The starting design is a 75-residue helical minibinder set against a HigA family addiction module antidote protein from Alphaproteobacteria.

Target sequence: MINTARKPVNVGEMLVTELMEPMALTQTALAEAMGVKRNHLNGLCNNRLRITADTVLTLAHVFGNSTEFWINLQARNDIGTSQFS

Starting binder: PPSLEEKLESYRKIQKLALYLRNSDDGEEFRRVVREFGLSPEEEKNLRRFTLAVRNIERYGFTAEEIGAPEFELQ

Co-folded model of the target and the binder:
Amino acid sequence: MINTARKPVNVGEMLVTELMEPMALTQTALAEAMGVKRNHLNGLCNNRLRITADTVLTLAHVFGNSTEFWINLQARNDIGTSQFS
Amino acid sequence: PPSLEEKLESYRKIQKLALYLRNSDDGEEFRRVVREFGLSPEEEKNLRRFTLAVRNIERYGFTAEEIGAPEFELQ
């Protein structure tokens, strides 16, 4: 069977497509809410930067998610990319 | 114009409603929620989009509790 069991998890894709876009939350607004530079958030959204511990706490606070959500998202992204190593 | 804080409060409200509607399988429940919570046309559009987004997030293997469930733990 061609596999549909699990989509590859991509932090930037999840953040932009599933969390920001459905609610029309811009990178500018989110960066302001997080207290980070817009360029830093752009790096997260484009998978050029990893979610760090400081960012996890901030994201969880801003979105009202658990910290586990963000920790697990980054971890699954790391696992997904390392599968090709 | 709505403040950033007001946008985030709306985000959290819509997120909770979307998690509720994720367990619903018909559009009548959606319309009822829109009416009962007095959602604006913009909020209704956001709710439709985020309901789909929550389903996608769960298909990635996340739980509703992780996504933004109201984690009121009874003791």
């Amino acid at each position: 069977m061609i596999n549909t069991a699990r989509k590859p998890v991509n932090v930037g894709e999840m953040l932009v497509t599933e969390l920001m876009e459905p609610m029309a939350l811009t990178q500018t607004a989110l960066a302001e809410a997080m207290g980070v530079k817009r360029n830093h958030l752009n790096g997260l959204c484009n998978n050029r930067l990893r979610i760090t511990a400081d960012t996890v706490l901030t994201l969880a606070h801003v979105f009202g998610n658990s910290t586990e959500f963000w920790i697990n998202l980054q971890a699954r992204n790391d696992i997904g990319t390392s599968q090709f190593s | 114009p709505p403040s950033l804080e007001e946008k985030l409060e709306s985000y959290r409200k819509i997120q909770k409603l979307a998690l509720y509607l994720r367990n619903s399988d018909d559009g009548e429940e959606f319309r009822r929620v829109v009416r009962e919570f007095g959602l604006s046309p913009e909020e209704e559009k956001n709710l439709r989009r985020f309901t789909l987004a929550v389903r996608n997030i769960e298909r990635y293997g996340f739980t509703a509790e992780e996504i933004g469930a109201p984690e009121f733990e009874l003791q």

Binder helix 1 lies across target Met23, Val62 and Phe63, while helix 3 covers target Met14, Glu18 and Pro22. The following loop and helix 4 sit around target Phe69. All structures and binding effects here are computed, not measured.

## Step 1: Positions 46 and 69

Problem: What's the likely effect of the binder substitutions Asn46Met and Ala69Gly?

Solution: A predicted gain in binding, so both stay. Met46 rests on target Met23 as asparagine did, but is a better hydrophobic match. Gly69 now grazes target Gly64, Asn65 and Ser66. Either change could be responsible.

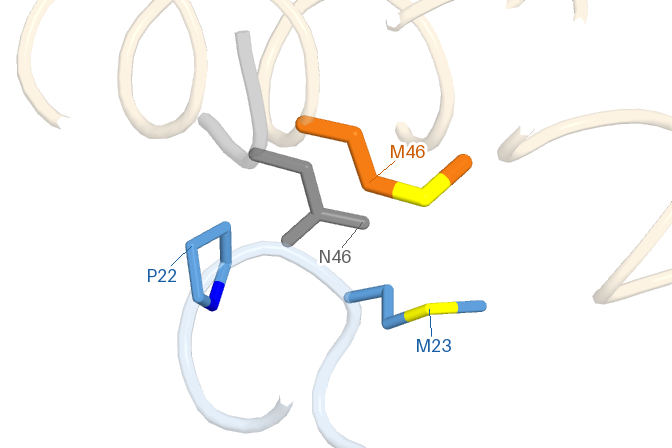
Asn46Met beside target Pro22 and Met23, with the old side chain gray, the new one orange and target residues blue. Dashes in these pictures mark polar contacts in a single prediction; the text goes by what most predictions agree on, which may be fewer bonds.

## Step 2: Two arginines

Problem: How do Lys7Arg and Asn56Arg affect recognition of the target?

Solution: Predicted recognition is essentially the same, so neither is kept. Arg7 gains a hydrogen bond to the backbone of target Met23, and Arg56 replaces a hydrogen bond to target Glu18 with a salt bridge. The cost of pulling charged groups from water may offset these gains.

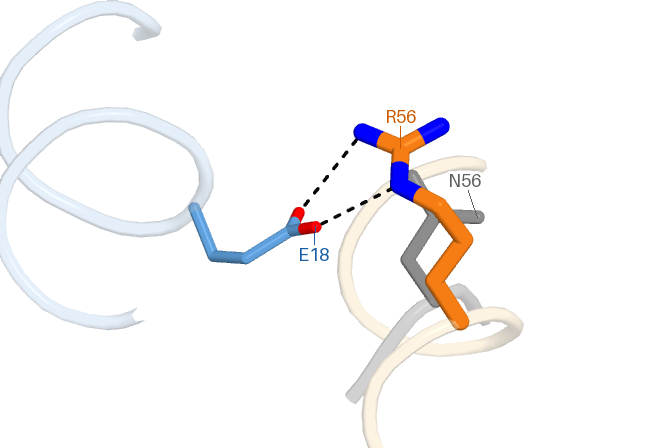
Asn56Arg beside target Glu18.

## Step 3: Positions 46 and 62

Problem: Does a Met46Trp, Phe62Met variant bind better or worse than the best design so far?

Solution: Far worse, by prediction, and it is dropped. With no reliable pose, we can only infer why: tryptophan may crowd target Met23, or methionine may poorly replace a ring that lay against target Met14, Phe69, Asn72, Leu73 and Arg76.

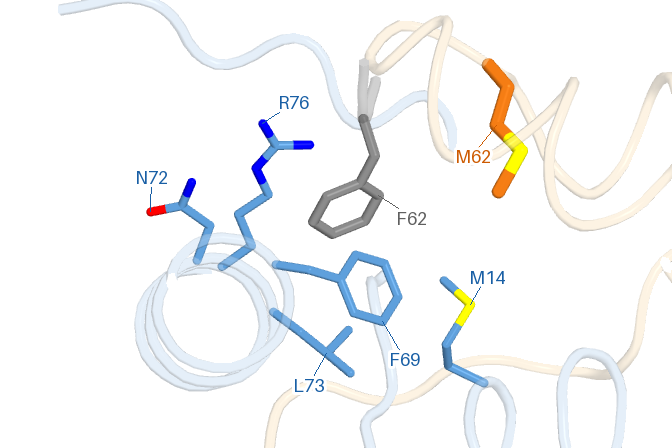
Phe62Met overlaid on the earlier pose, with target Met14, Phe69 and Leu73.

## Step 4: Moving a hydroxyl

Problem: Should I expect Tyr11Phe and Ala53Ser to boost binding?

Solution: Yes, a boost is predicted, and both carry forward. Phe11 still meets target Met23 and Phe63 without its hydroxyl. Ser53 adds hydrogen bonds to the backbone and side chain of target Glu18, a plausible source of the gain, though not isolated here.

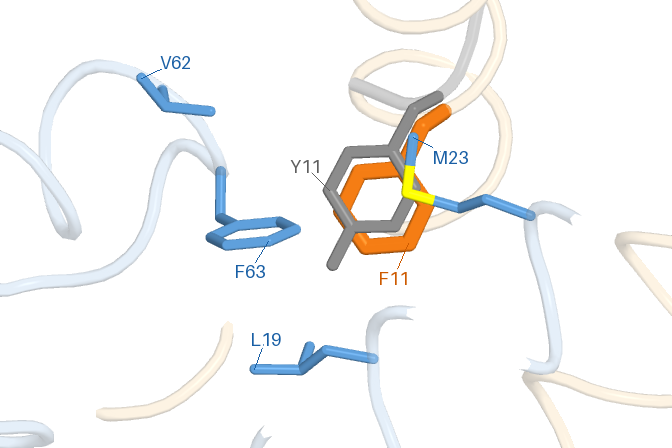
Tyr11Phe among target Leu19, Met23, Val62 and Phe63.

## Step 5: Positions 7, 53 and 60

Problem: Would Lys7Met, Ser53Phe and Tyr60Val tighten or loosen the grip?

Solution: The predicted grip loosens greatly, so none stays. The variant's placement is uncertain, but its side chains cannot reproduce the hydrogen bonds to target Ala24 and Glu18, and valine may fall short of target Val9 and Met14.

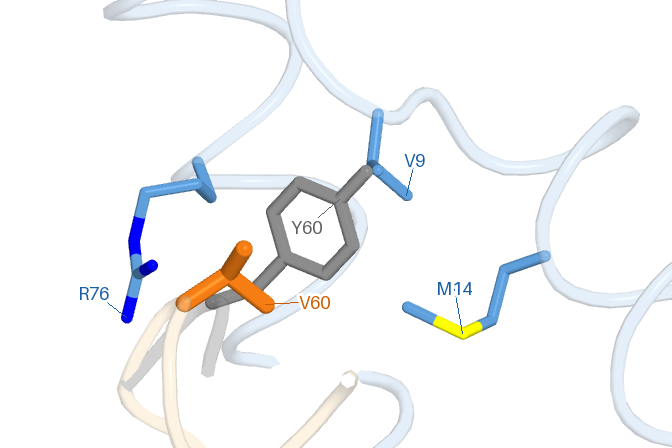
Tyr60Val overlaid on the earlier pose, with target Val9, Met14 and Arg76.

## Step 6: Positions 4, 56 and 62

Problem: How do Leu4Ser, Asn56Gln and Phe62Met change affinity?

Solution: They lower predicted affinity and are discarded. Ser4 gives up most of leucine's contact with target Ala29 and Ala33, Gln56 lets go of target Glu18, and Met62 loses target Met14, Asn72 and Leu73. Each loss could contribute.

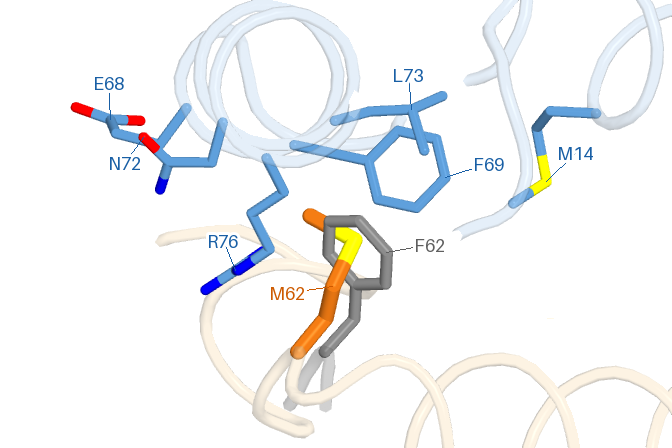
Phe62Met near target Met14, Phe69, Leu73 and Arg76.

## Step 7: Positions 15, 62 and 67

Problem: What's the likely effect of Gln15Asn, Phe62Leu and Ile67Leu?

Solution: A large predicted loss in binding, so we move on without them. No dependable pose emerges. Gln15 and the Ile67 backbone both hydrogen-bonded to target Asn65, links that may be disturbed, and leucine may cover target Met14 and Phe69 less well than a ring.

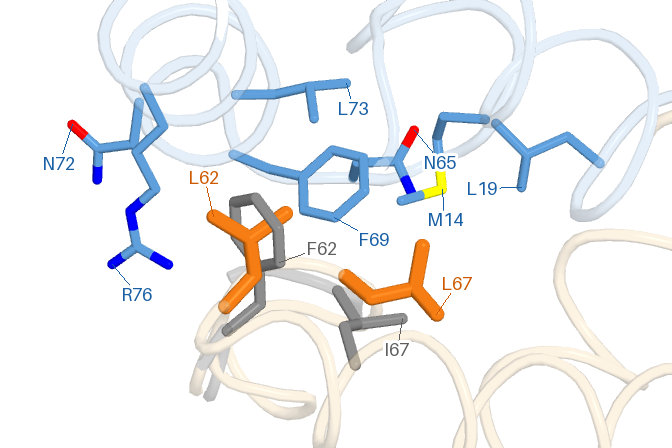
Phe62Leu and Ile67Leu near target Met14, Asn65 and Phe69.

## Step 8: Positions 8 and 66

Problem: What do Leu8Thr and Glu66Tyr do to recognition?

Solution: Predicted recognition suffers, and neither is kept. Thr8 still touches target Val62. Tyr66 stays against target Phe69 but loses the hydrogen bonds to target Ser66 and Asn72, and the binder's links to target Asn65 also disappear. The loss of backbone bonds suggests that helix 4 shifts.

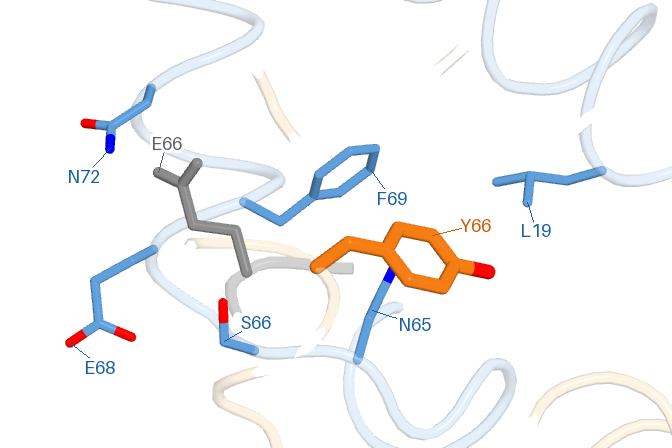
Glu66Tyr near target Asn65, Ser66, Phe69 and Asn72.

## Step 9: Positions 4, 49 and 65

Problem: If I order the Leu4Trp, Arg49Phe, Glu65Leu variant, should it bind better or worse?

Solution: Expect far worse binding; it is set aside. Leu4 sat on target Ala29 and Ala33, Arg49 hydrogen-bonded to the backbone of target Glu21, and Glu65 only skimmed target Ser66. Added bulk or lost polarity could matter, but the structure is too uncertain to tell.

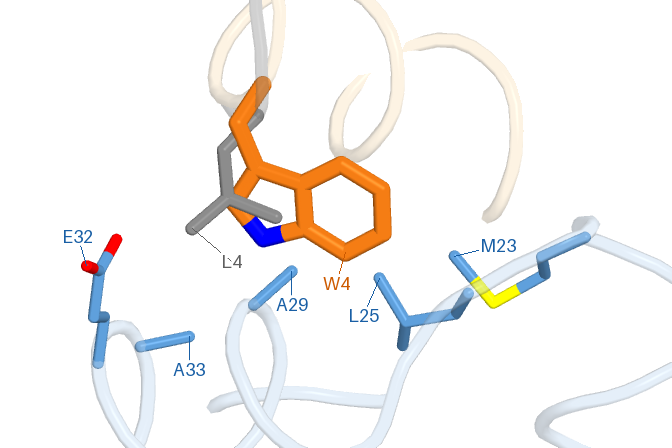
Leu4Trp overlaid on the earlier pose, with target Ala29, Glu32 and Ala33.

## Step 10: Three phenylalanines and an isoleucine

Problem: Should I expect Leu4Phe, Leu8Phe, Tyr60Phe and Glu65Ile to boost binding?

Solution: No, expect a steep decline, and none carries forward. The binder cannot be placed reliably. Rings one turn apart might crowd each other where the leucines met target Ala29, Ala33 and Val62, but no single substitution can be blamed.

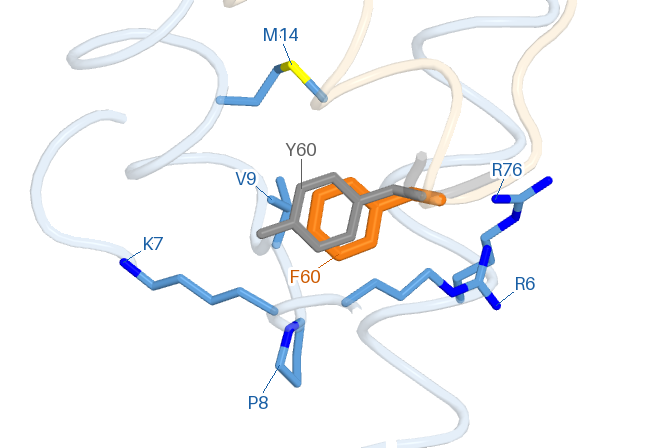
Tyr60Phe near target Val9, Met14 and Arg76.

## Step 11: Positions 8, 15 and 57

Problem: Would Leu8Phe, Gln15Asn and Ile57Met tighten or loosen the grip?

Solution: They tighten the modelled grip, and all stay. Where leucine reached only target Val62, Phe8 also spans target Met23, Leu25, Leu30 and Ala33. Flexible Met57 adds target Leu19. This hydrophobic coverage seems to outweigh shorter Asn15 losing its bond to target Asn65. Leu8Phe and Gln15Asn both appeared in rejected variants, so a poor combination need not condemn its members.

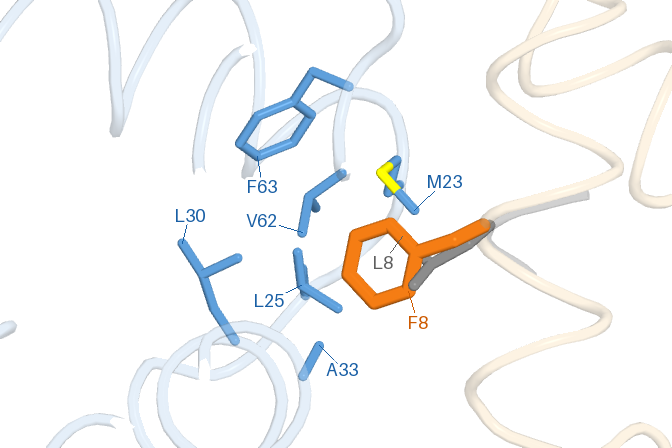
Leu8Phe among target Met23, Leu25, Leu30, Ala33 and Val62.

## Step 12: Positions 11, 53 and 62

Problem: How do Phe11Tyr, Ser53Tyr and Phe62Met change affinity?

Solution: Computed affinity falls sharply, so they are dropped. Tyr11 keeps the same partners. Tyr53 reaches target Met14 but forfeits serine's hydrogen bonds to target Glu18, while Met62 again loses target Met14. Those two look the likelier causes.

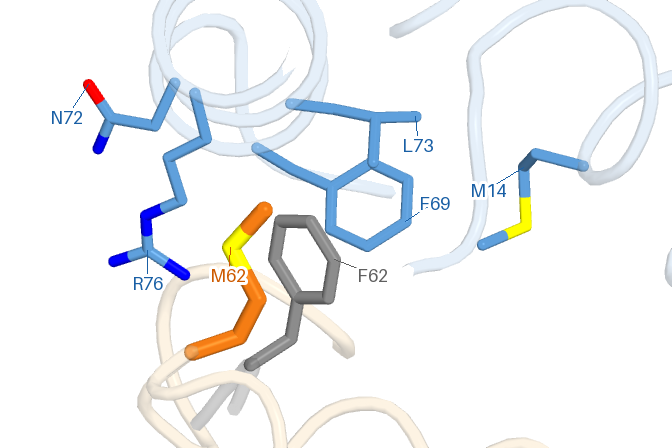
Phe62Met beside target Met14, Phe69, Asn72, Leu73 and Arg76.

## Step 13: Positions 7, 15, 50 and 56

Problem: What's the likely effect of Lys7Arg, Asn15Gln, Phe50Val and Asn56Arg?

Solution: A predicted gain in binding, and all four are adopted. Arg7 hydrogen-bonds to the target backbone at Ala24 as well as Met23, and Arg56 forms a salt bridge with target Glu18. Gln15 keeps the bond to the backbone of target Phe63, while Val50 largely withdraws from target Leu19 and Pro22. The arginines made no difference in step 2, so the gain presumably depends on their companions or on intervening changes.

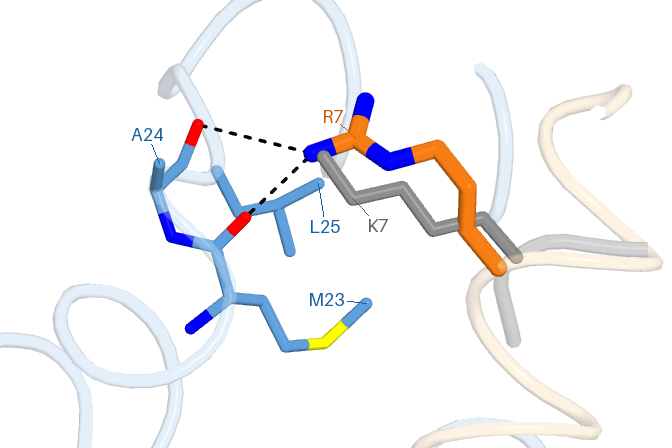
Lys7Arg beside target Met23, Ala24 and Leu25.

## Step 14: Positions 4, 8 and 53

Problem: How well is the target recognised with Leu4Trp, Phe8Ile and Ser53Tyr?

Solution: Less well, according to the prediction, so none stays. Trp4 adds a hydrogen bond to target Glu32. That apparently cannot compensate for smaller Ile8 losing target Leu30, Ala33 and Phe63, together with Tyr53 losing the hydrogen bond to target Glu18.

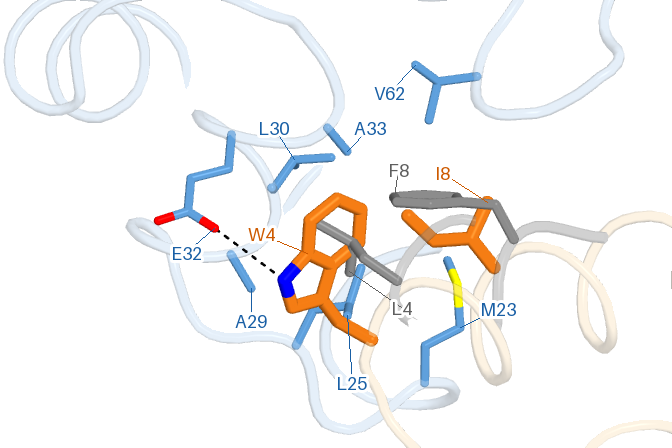
Phe8Ile and Leu4Trp near target Leu25, Leu30, Glu32 and Ala33.

## Step 15: Positions 51, 58 and 71

Problem: Does a Thr51Ile, Glu58Val, Glu71Asp variant bind better or worse than the best design so far?

Solution: Better; predicted binding improves, and all three are kept. None of these positions holds a steady contact with the target before or after, so the contacts do not explain the gain.

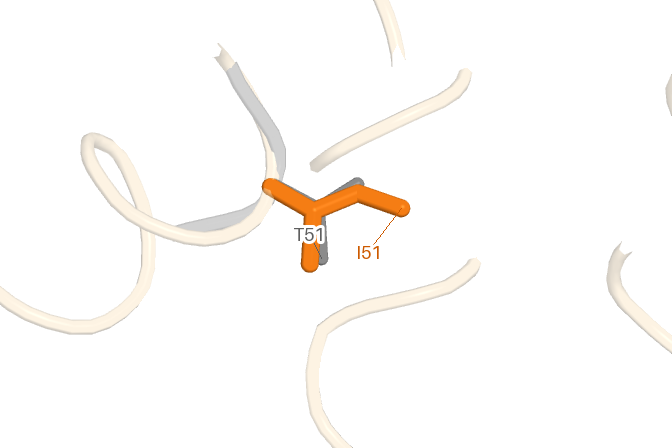
Thr51Ile, with no target residue near enough to draw.

## Step 16: Positions 57, 60 and 67

Problem: Should I expect Met57Trp, Tyr60His and Ile67Leu to boost binding?

Solution: No, expect a large decline; they are discarded. Trp57 gains target Val9 but leaves target Leu19 and Phe69. His60 keeps its backbone bond to target Arg76 but no longer covers target Val9 and Met14. Leu67 preserves isoleucine's contacts, which points toward disrupted hydrophobic packing at the other two positions.

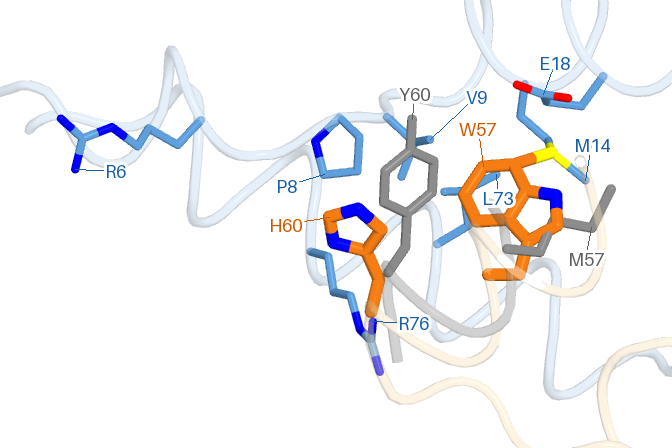
Met57Trp and Tyr60His near target Val9, Met14, Glu18 and Arg76.

## Step 17: Positions 11, 54 and 67

Problem: Would Phe11Tyr, Val54Ile and Ile67Val tighten or loosen the grip?

Solution: Neither, by prediction, so they are not adopted. Tyr11 loses target Leu19 but retains target Met23 and Phe63, and position 54 stays off the interface. Val67 still touches target Phe69 and bonds through its backbone to target Asn65.

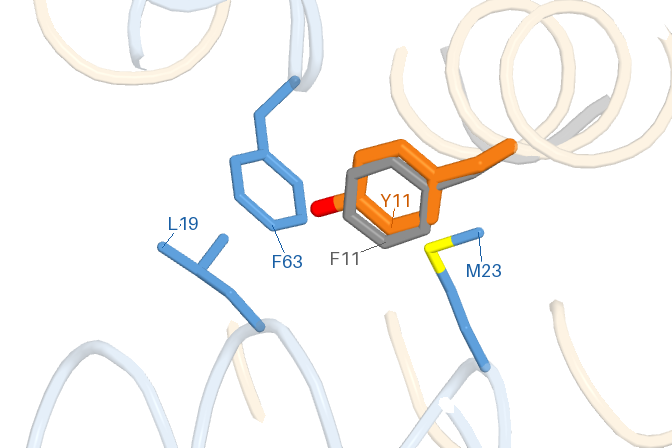
Phe11Tyr beside target Leu19, Met23 and Phe63.

## What this target wants

The best design overall comes from step 15 and accumulates the changes of steps 1, 4, 11, 13 and 15, with position 15 back at glutamine. It is predicted to bind far better than the start, with a confidently modelled interface.

Final binder: PPSLEERFESFRKIQKLALYLRNSDDGEEFRRVVREFGLSPEEEKMLRRVILSVRRMVRYGFTAEEIGGPDFELQ

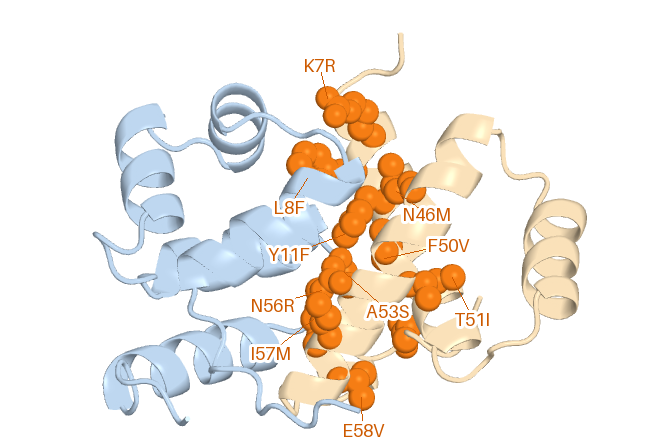
The final complex, with the target pale blue, the binder pale orange and side chains that differ from the start as orange spheres.

The predictions favor covering two hydrophobic patches. Binder Phe8 and Phe11 supply rings for the one around target Met23 and Phe63. Flexible Met57 and aromatic Tyr60 and Phe62 cover the other, around target Met14 and Phe69.

They also favor polar partners for target Glu18: small Ser53, and arginine or asparagine at binder position 56. Binder Arg7, Arg12 and Gln15 offer long hydrogen-bond donors to the target backbone, while Glu66 and the Ile67 backbone secure target Asn65, Ser66 and Asn72.

The changes to avoid, on these predictions, are replacing binder Leu4, Tyr60, Phe62 or Glu66, and putting a bulky ring at 53 or 57. Every variant doing so fared worse, although each also carried other substitutions, so these cautions remain inferences.